# Side-chain replacements in a minibinder against a DUF2188 protein

The target is a DUF2188 domain-containing protein from Alphaproteobacteria.

Target sequence: MPRYSVIITRDVTESTIVQVEADTPEQAETAAFEKMHESSDTEWDLDEGSWNKGDSYVTGVDELP

Starting minibinder: SNIIVQIFRQRTPFSPSFRDEVLRVARERLERYLREKVEEARRIARELGARDAYVRGSIEVDDETLERTIFLMFSFEEDDD

All structures and binding effects described here come from computation rather than measurement.

## Round 1: I7N

With I7N, computed binding goes down sharply from the starting design, which remains the template, meaning the best design so far. Binder Ile7 sits in the first strand, pairs its backbone with target Thr16, and rests its side chain against target Thr16, Ala32, Met36 and Trp44. The variant cannot be placed reliably on the target, so its contacts are unknown. A polar amide is probably a poor match for such a hydrophobic pocket.

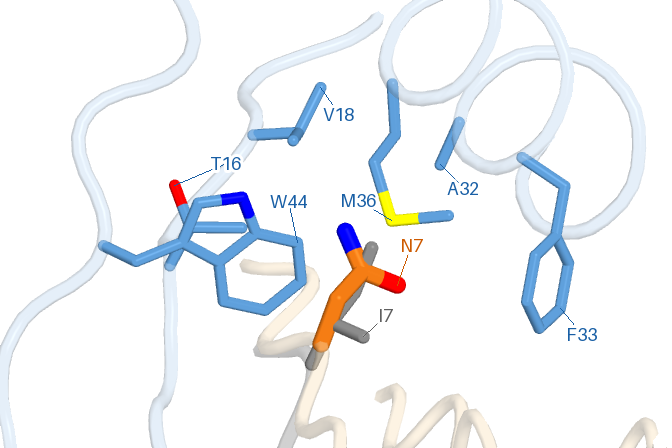
I7N among target Thr16, Ala32, Met36 and Trp44, with the old side chain in gray, the new one in orange and target residues in blue. The close-ups each come from a single predicted structure, whose polar contacts are dashed; the description keeps to bonds found in a majority of the models.

## Round 2: I3E

The replacement I3E leaves predicted affinity essentially unchanged. Binder Ile3, near the start of the first strand, hydrogen-bonds backbone to backbone with target Val20 and touches target Ala28. Glutamate does both as well. That a charged residue can stand in suggests the isoleucine side chain contributes little here. The template keeps Ile3.

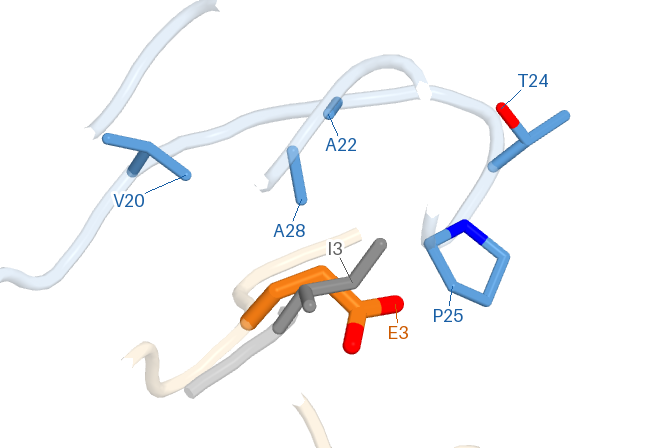
I3E beside target Val20, Ala22, Pro25 and Ala28.

## Round 3: P13I

Predicted affinity decreases steeply with P13I. Binder Pro13 ends the first strand, where its backbone forms a hydrogen bond with target Thr59. The isoleucine variant has no dependable binding arrangement to compare. Since the original contact is through the backbone, the proline ring may matter by holding the chain in the right shape, a restraint isoleucine cannot supply. Proline stays.

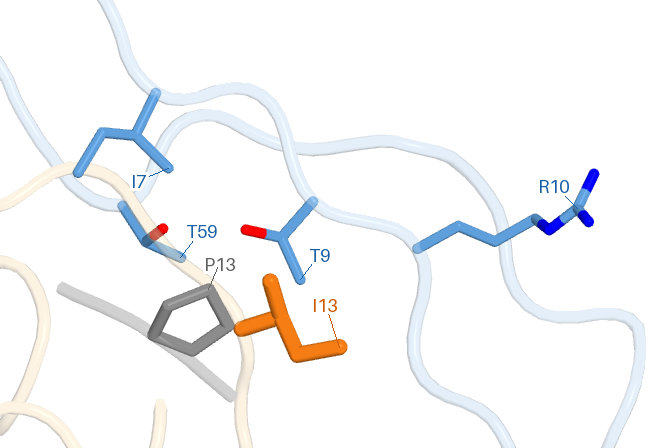
P13I with target Ile7, Thr9, Arg10 and Thr59, the variant laid onto the earlier design's pose.

## Round 4: S15Q

Computed binding goes down with S15Q, so the template is unchanged. Binder Ser15, in the loop after the first strand, pairs with the backbone of target Thr59, lies against target Gly60 and hydrogen-bonds to the backbone of target Val61. Glutamine keeps all this and adds packing against that valine.

Elsewhere, binder Arg29 reaches target Gly54 and binder Arg56 reaches target Glu26, while binder Thr12 loses its packing against target Thr59. The longer side chain may shift the fit, but the contacts give no clear cause.

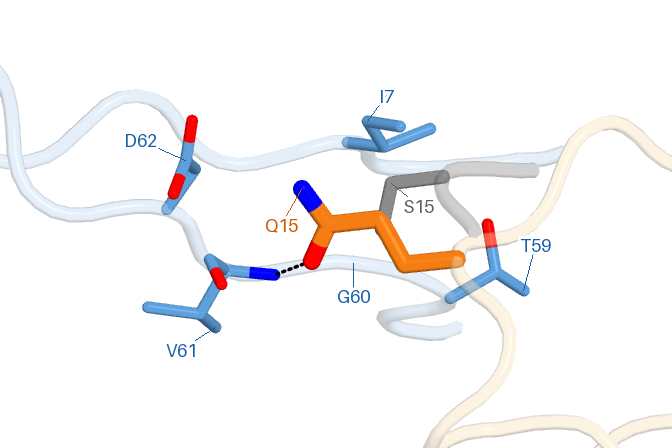
S15Q next to target Thr59, Gly60 and Val61.

## Round 5: M73F

M73F decreases predicted affinity. Binder Met73, in the third strand, leans on Phe33 in the target's helix, whereas the new ring meets target Ala28 and Glu29. Binder Asn2, Arg29 and Tyr33 also gain contacts with target Gln19, Gly54 and Thr13, respectively, without making up the difference. Flexible methionine plausibly reaches target Phe33 in a way that a rigid ring cannot, and the template retains it.

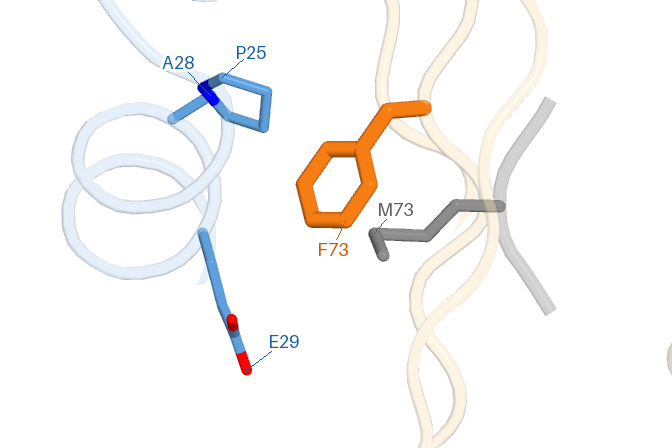
M73F with target Pro25, Ala28 and Glu29, the old binder laid onto the new pose.

## Round 6: F14V

With F14V, computed binding goes down by a wide margin. Binder Phe14 lies in the loop following the first strand and packs against target Thr59. How the valine variant sits on the target is uncertain. Valine is still hydrophobic, but it is shorter and branches close to the backbone, so it may lack the reach or disturb the loop's shape. The replacement is dropped.

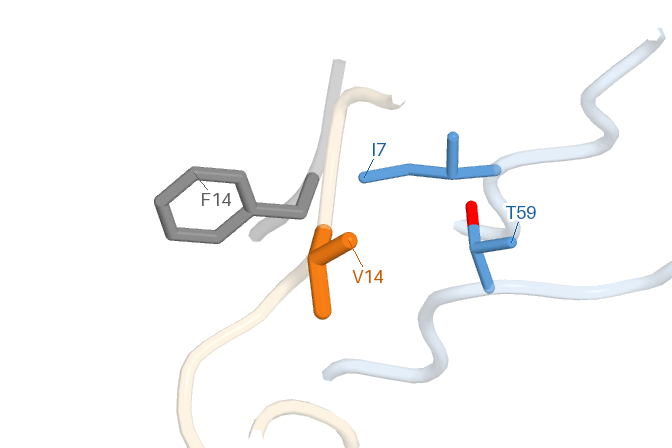
F14V near target Ile7 and Thr59.

## Round 7: R9G

R9G brings a large decrease in predicted affinity and is not kept. Binder Arg9, in the first strand, pairs its backbone with target Glu14, forms a salt bridge to it, and lies along both that residue and target Trp44. The prediction does not settle on a trustworthy complex for the variant. Glycine offers neither charge nor side-chain packing, and its flexibility may also loosen the strand; this round cannot separate those effects.

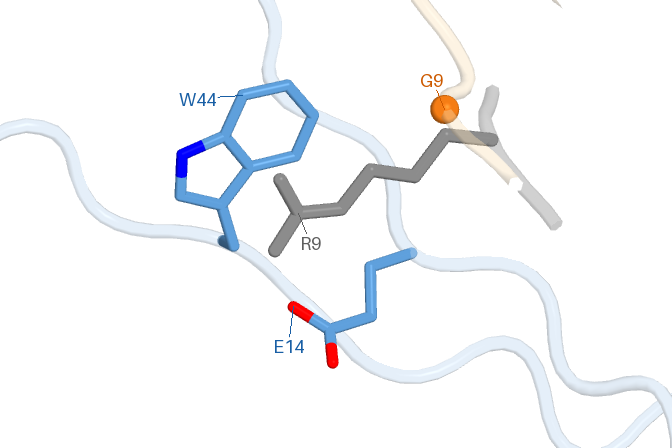
R9G alongside target Glu14 and Trp44.

## Round 8: I7L

Computed binding goes down with I7L, though less than with asparagine. Leucine preserves the size and greasiness that binder Ile7 presents to target Thr16, Ala32, Met36 and Trp44, yet the variant's placement is again unreliable. Shape therefore seems to matter as well as hydrophobicity. Isoleucine's beta-branched side chain favors a strand and may fit this pocket more closely. It remains in the template.

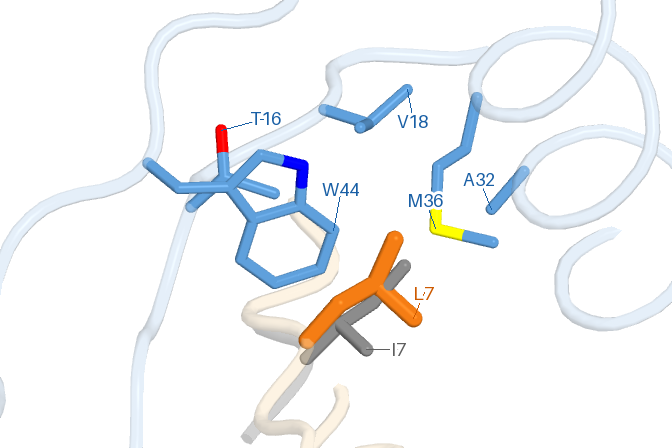
I7L surrounded by target Thr16, Val18, Ala32, Met36 and Trp44.

## Round 9: N2H

Predicted affinity decreases with N2H. Binder Asn2, in the first strand, only grazes target Gln19 and Val20. Histidine hydrogen-bonds to target Gln19 and Glu21 and packs against the former, so the contacts do not explain the loss. In general, exposed hydrogen bonds compete with water and need not bring any net benefit. Asparagine stays.

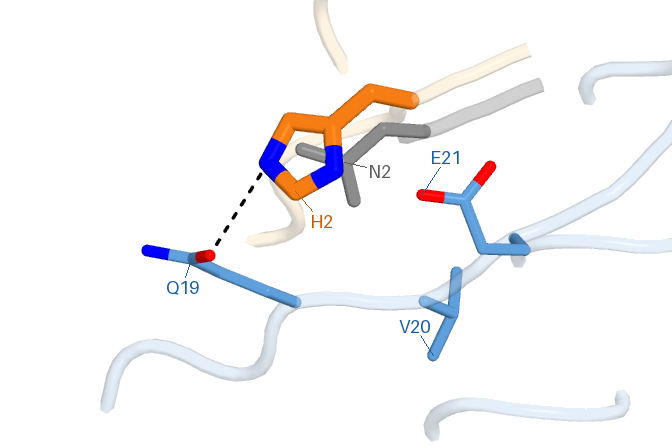
N2H facing target Gln19, Val20 and Glu21.

## Round 10: F18Q

F18Q sends computed binding down and is set aside. From the first helix, binder Phe18 covers target Val58, Thr59, Gly60 and Val61. Glutamine keeps the rest of this stretch but loses target Val58, and binder Tyr54 comes away from target Pro25. A broad, nonpolar ring probably covers this piece of target strand better than a narrow, polar side chain.

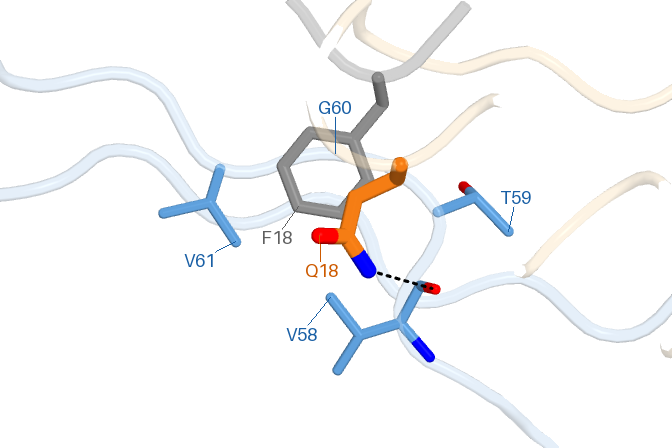
F18Q against target Val58, Thr59, Gly60 and Val61.

## Round 11: S75Y

With S75Y, predicted affinity decreases. Binder Ser75, in the third strand, hydrogen-bonds to Glu29 in the target's helix. Tyrosine gives up that bond and rests on target Pro25, while binder Ile3 picks up target Ala22. The ring may be too bulky to sit close to the helix while staying in touch with target Glu29. The template is unchanged.

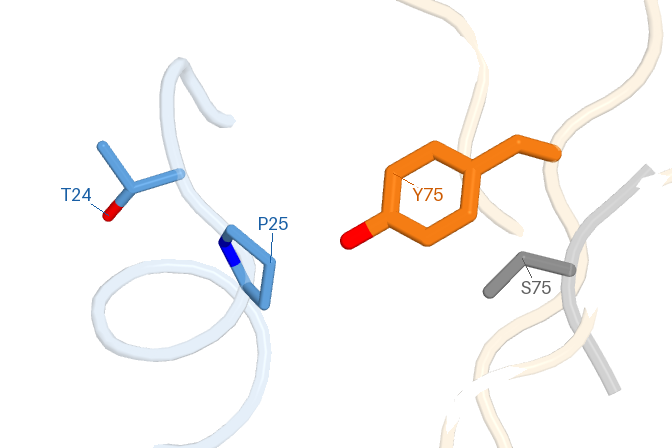
S75Y with target Thr24 and Pro25, the old binder laid onto the new pose.

## Round 12: Q6Y

Computed binding goes down when Q6Y is introduced. Binder Gln6, in the first strand, lies against target Ile17, and tyrosine does the same. The larger ring finds no new partner, and nearby binder Phe8 loses contact with target Asp47. Binder positions 6 and 8 share a face of the strand, so crowding between the rings is one possible cause. Glutamine is retained.

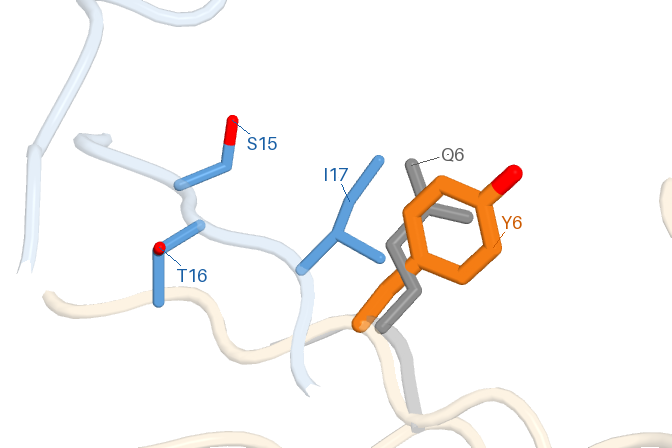
Q6Y beside target Ser15, Thr16 and Ile17.

## Round 13: I3L

I3L decreases predicted affinity and is not carried forward. Leucine maintains the backbone pairing between binder position 3 and target Val20, but loses the contact with target Ala28 that both isoleucine and glutamate make. Reaching this part of the target's helix appears to count for more than simply being hydrophobic.

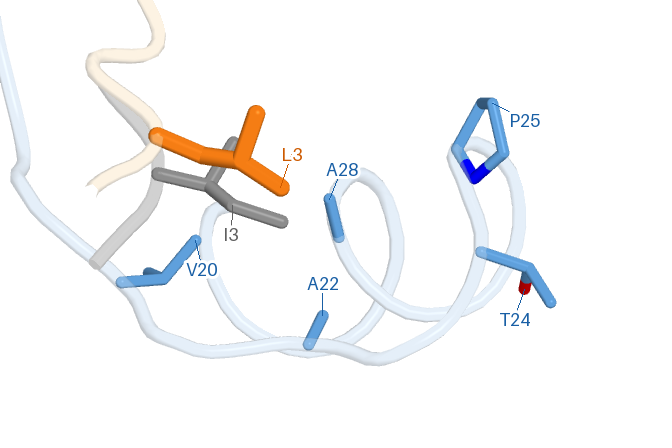
I3L near target Val20, Ala22, Pro25 and Ala28.

## Round 14: I7S

With I7S, computed binding goes down heavily, and the template again keeps isoleucine. No reliable bound arrangement emerges. Small, polar serine would presumably leave the space among target Thr16, Ala32, Met36 and Trp44 poorly filled. Both polar replacements at binder position 7 cost more than leucine does, consistent with a hydrophobic pocket that is also selective about shape.

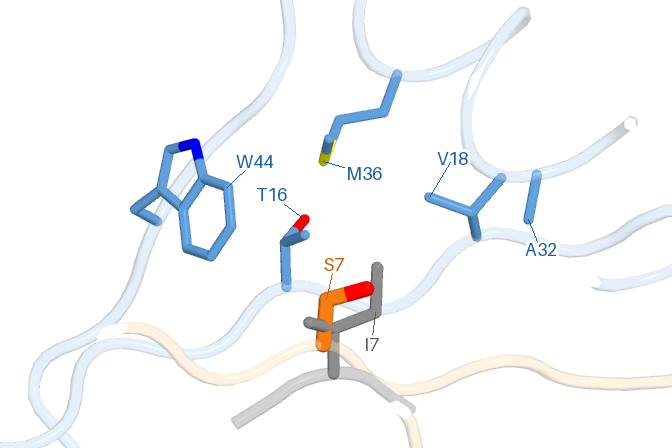
I7S among target Thr16, Val18, Ala32, Met36 and Trp44.

## Round 15: I3F

Predicted affinity increases with I3F, and this variant becomes the template. Binder Phe3 keeps the backbone bond to target Val20 and the contact with target Ala28, then extends across target Ala22, Thr24 and Pro25. These residues form the corner where a target strand turns into the helix. The ring seems to fill that corner more completely than isoleucine, leucine or glutamate.

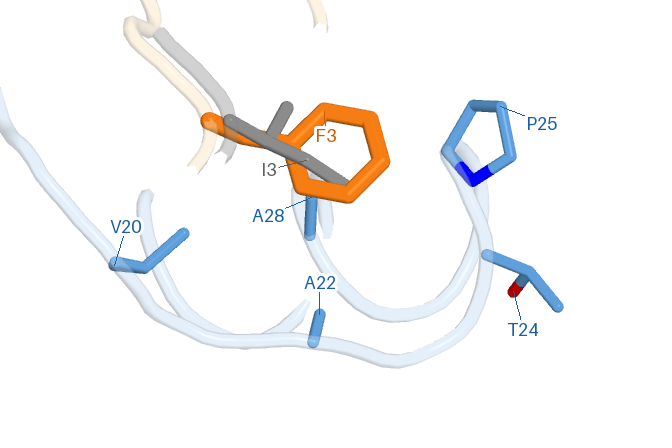
I3F with target Val20, Ala22, Thr24, Pro25 and Ala28.

## Round 16: S75I

Computed binding goes up with S75I, so the template now carries I3F+S75I. Binder position 75 trades serine's hydrogen bond to target Glu29 for packing against both target Pro25 and Glu29. Tyrosine reaches only the proline, which suggests a compact hydrophobic group fits better, although that variant also lacks binder Phe3.

Other shifts may contribute. Relative to the previous template, binder Arg56 gains a salt bridge with target Glu26 and binder Ile7 regains packing against target Thr16, while binder Phe8 leaves target Asp47.

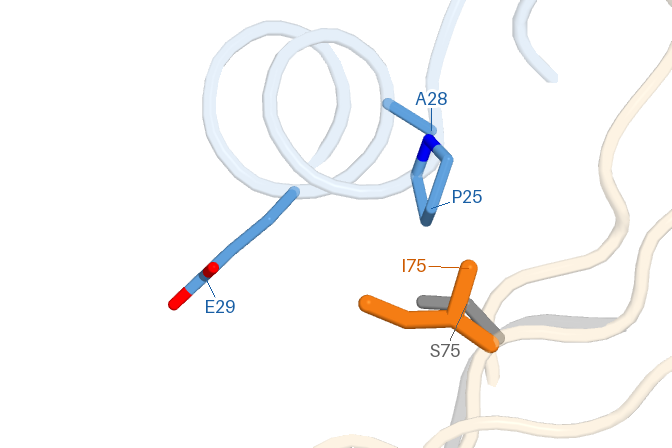
S75I next to target Pro25, Ala28 and Glu29.

## Round 17: K37F

K37F decreases predicted affinity relative to the I3F+S75I template. Binder Lys37, in the first helix, lies against target Trp51. Phenylalanine touches the same residue, and binder Phe8 recovers target Asp47, so the contacts leave the decline unexplained. Lysine's long hydrocarbon stem can already pack well against tryptophan, and an aromatic partner is not automatically an improvement. Lysine stays.

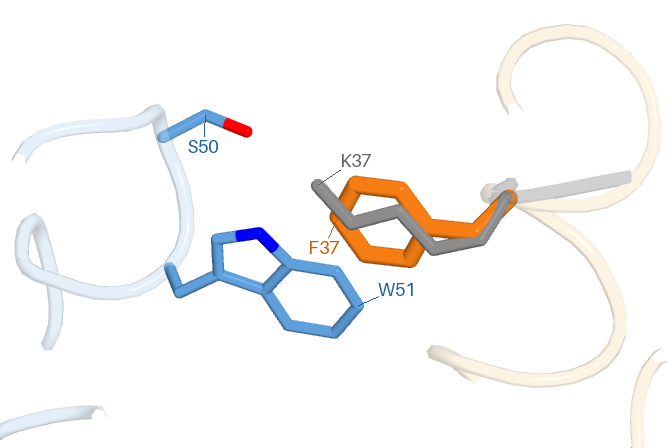
K37F beside target Ser50 and Trp51.

## Round 18: F3I

On reverting with F3I, computed binding goes down sharply. Isoleucine at binder position 3 still pairs with target Val20 and touches target Ala22 and Ala28, but it loses target Thr24 and Pro25. This supports the idea that the ring's coverage of the corner matters. Binder Ile75 is still present and evidently cannot compensate, so the template keeps Phe3.

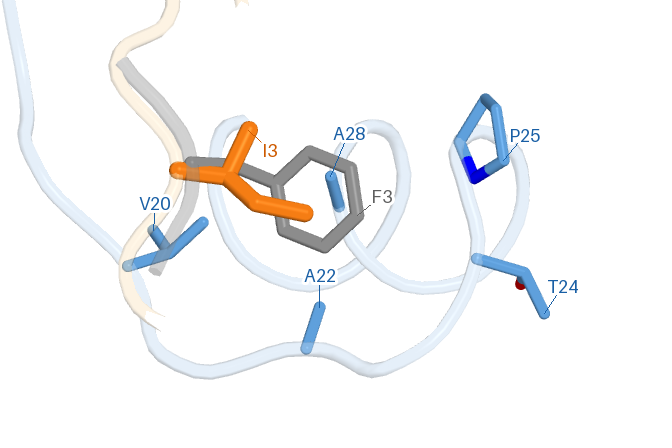
F3I at target Val20, Ala22, Thr24, Pro25 and Ala28.

## Round 19: R9M

Predicted affinity decreases with R9M, which is not adopted. Methionine preserves the backbone pairing of binder Arg9 with target Glu14 and its packing against target Glu14 and Trp44, but cannot form the salt bridge.

Farther away, binder Thr12 and Val22 lose packing against target Thr59, as does binder Ser15 against target Gly60. Binder Phe8 regains target Asp47, and binder Ser17 and Lys37 gain hydrogen bonds to the target's Val61 backbone and Ser50, respectively. The charge probably matters, though these shifts blur the picture. Glycine's larger loss, on the earlier template, suggests that packing or strand stability counts too.

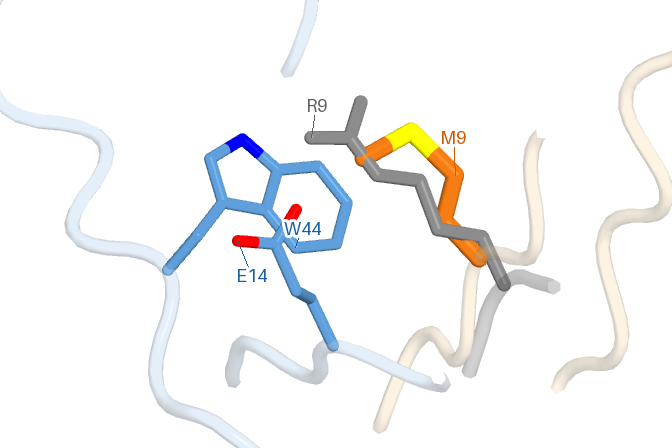
R9M alongside target Glu14 and Trp44.

## The best design

The best of the series is I3F+S75I, with predicted affinity far above that of the starting design and a confidently modelled interface.

Final sequence: SNFIVQIFRQRTPFSPSFRDEVLRVARERLERYLREKVEEARRIARELGARDAYVRGSIEVDDETLERTIFLMFIFEEDDD

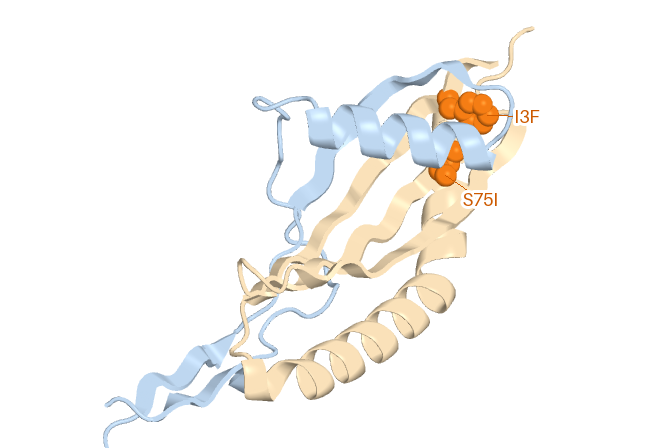
The whole final complex, with the target in pale blue, the binder in pale orange and the I3F+S75I side chains as orange spheres.

## What this target wants from a binder

The predictions favor a binder strand that pairs along the target backbone from Glu14 to Ala22 and carries well-fitted side chains. Binder position 3 does best with an aromatic ring spanning target Ala22, Thr24, Pro25 and Ala28. Position 7 prefers isoleucine in the pocket lined by target Ala32, Met36 and Trp44. Position 9 prefers a long, positive side chain that reaches target Glu14 while lying on target Trp44.

Around target Thr59, the favored binder residues are Pro13, an aromatic Phe14, a small Ser15 and a broad Phe18. Against the target's helix, the predictions favor flexible Met73 and compact, hydrophobic Ile75 in the binder's third strand.

They argue most strongly against polar residues at binder position 7, glycine at 9, isoleucine in place of Pro13, and trading the rings at 3 or 14 for smaller branched groups. Added bulk also needs care: rings at binder positions 2, 6, 37, 73 and 75 and glutamine at 15 all decrease predicted affinity, even where new contacts appear.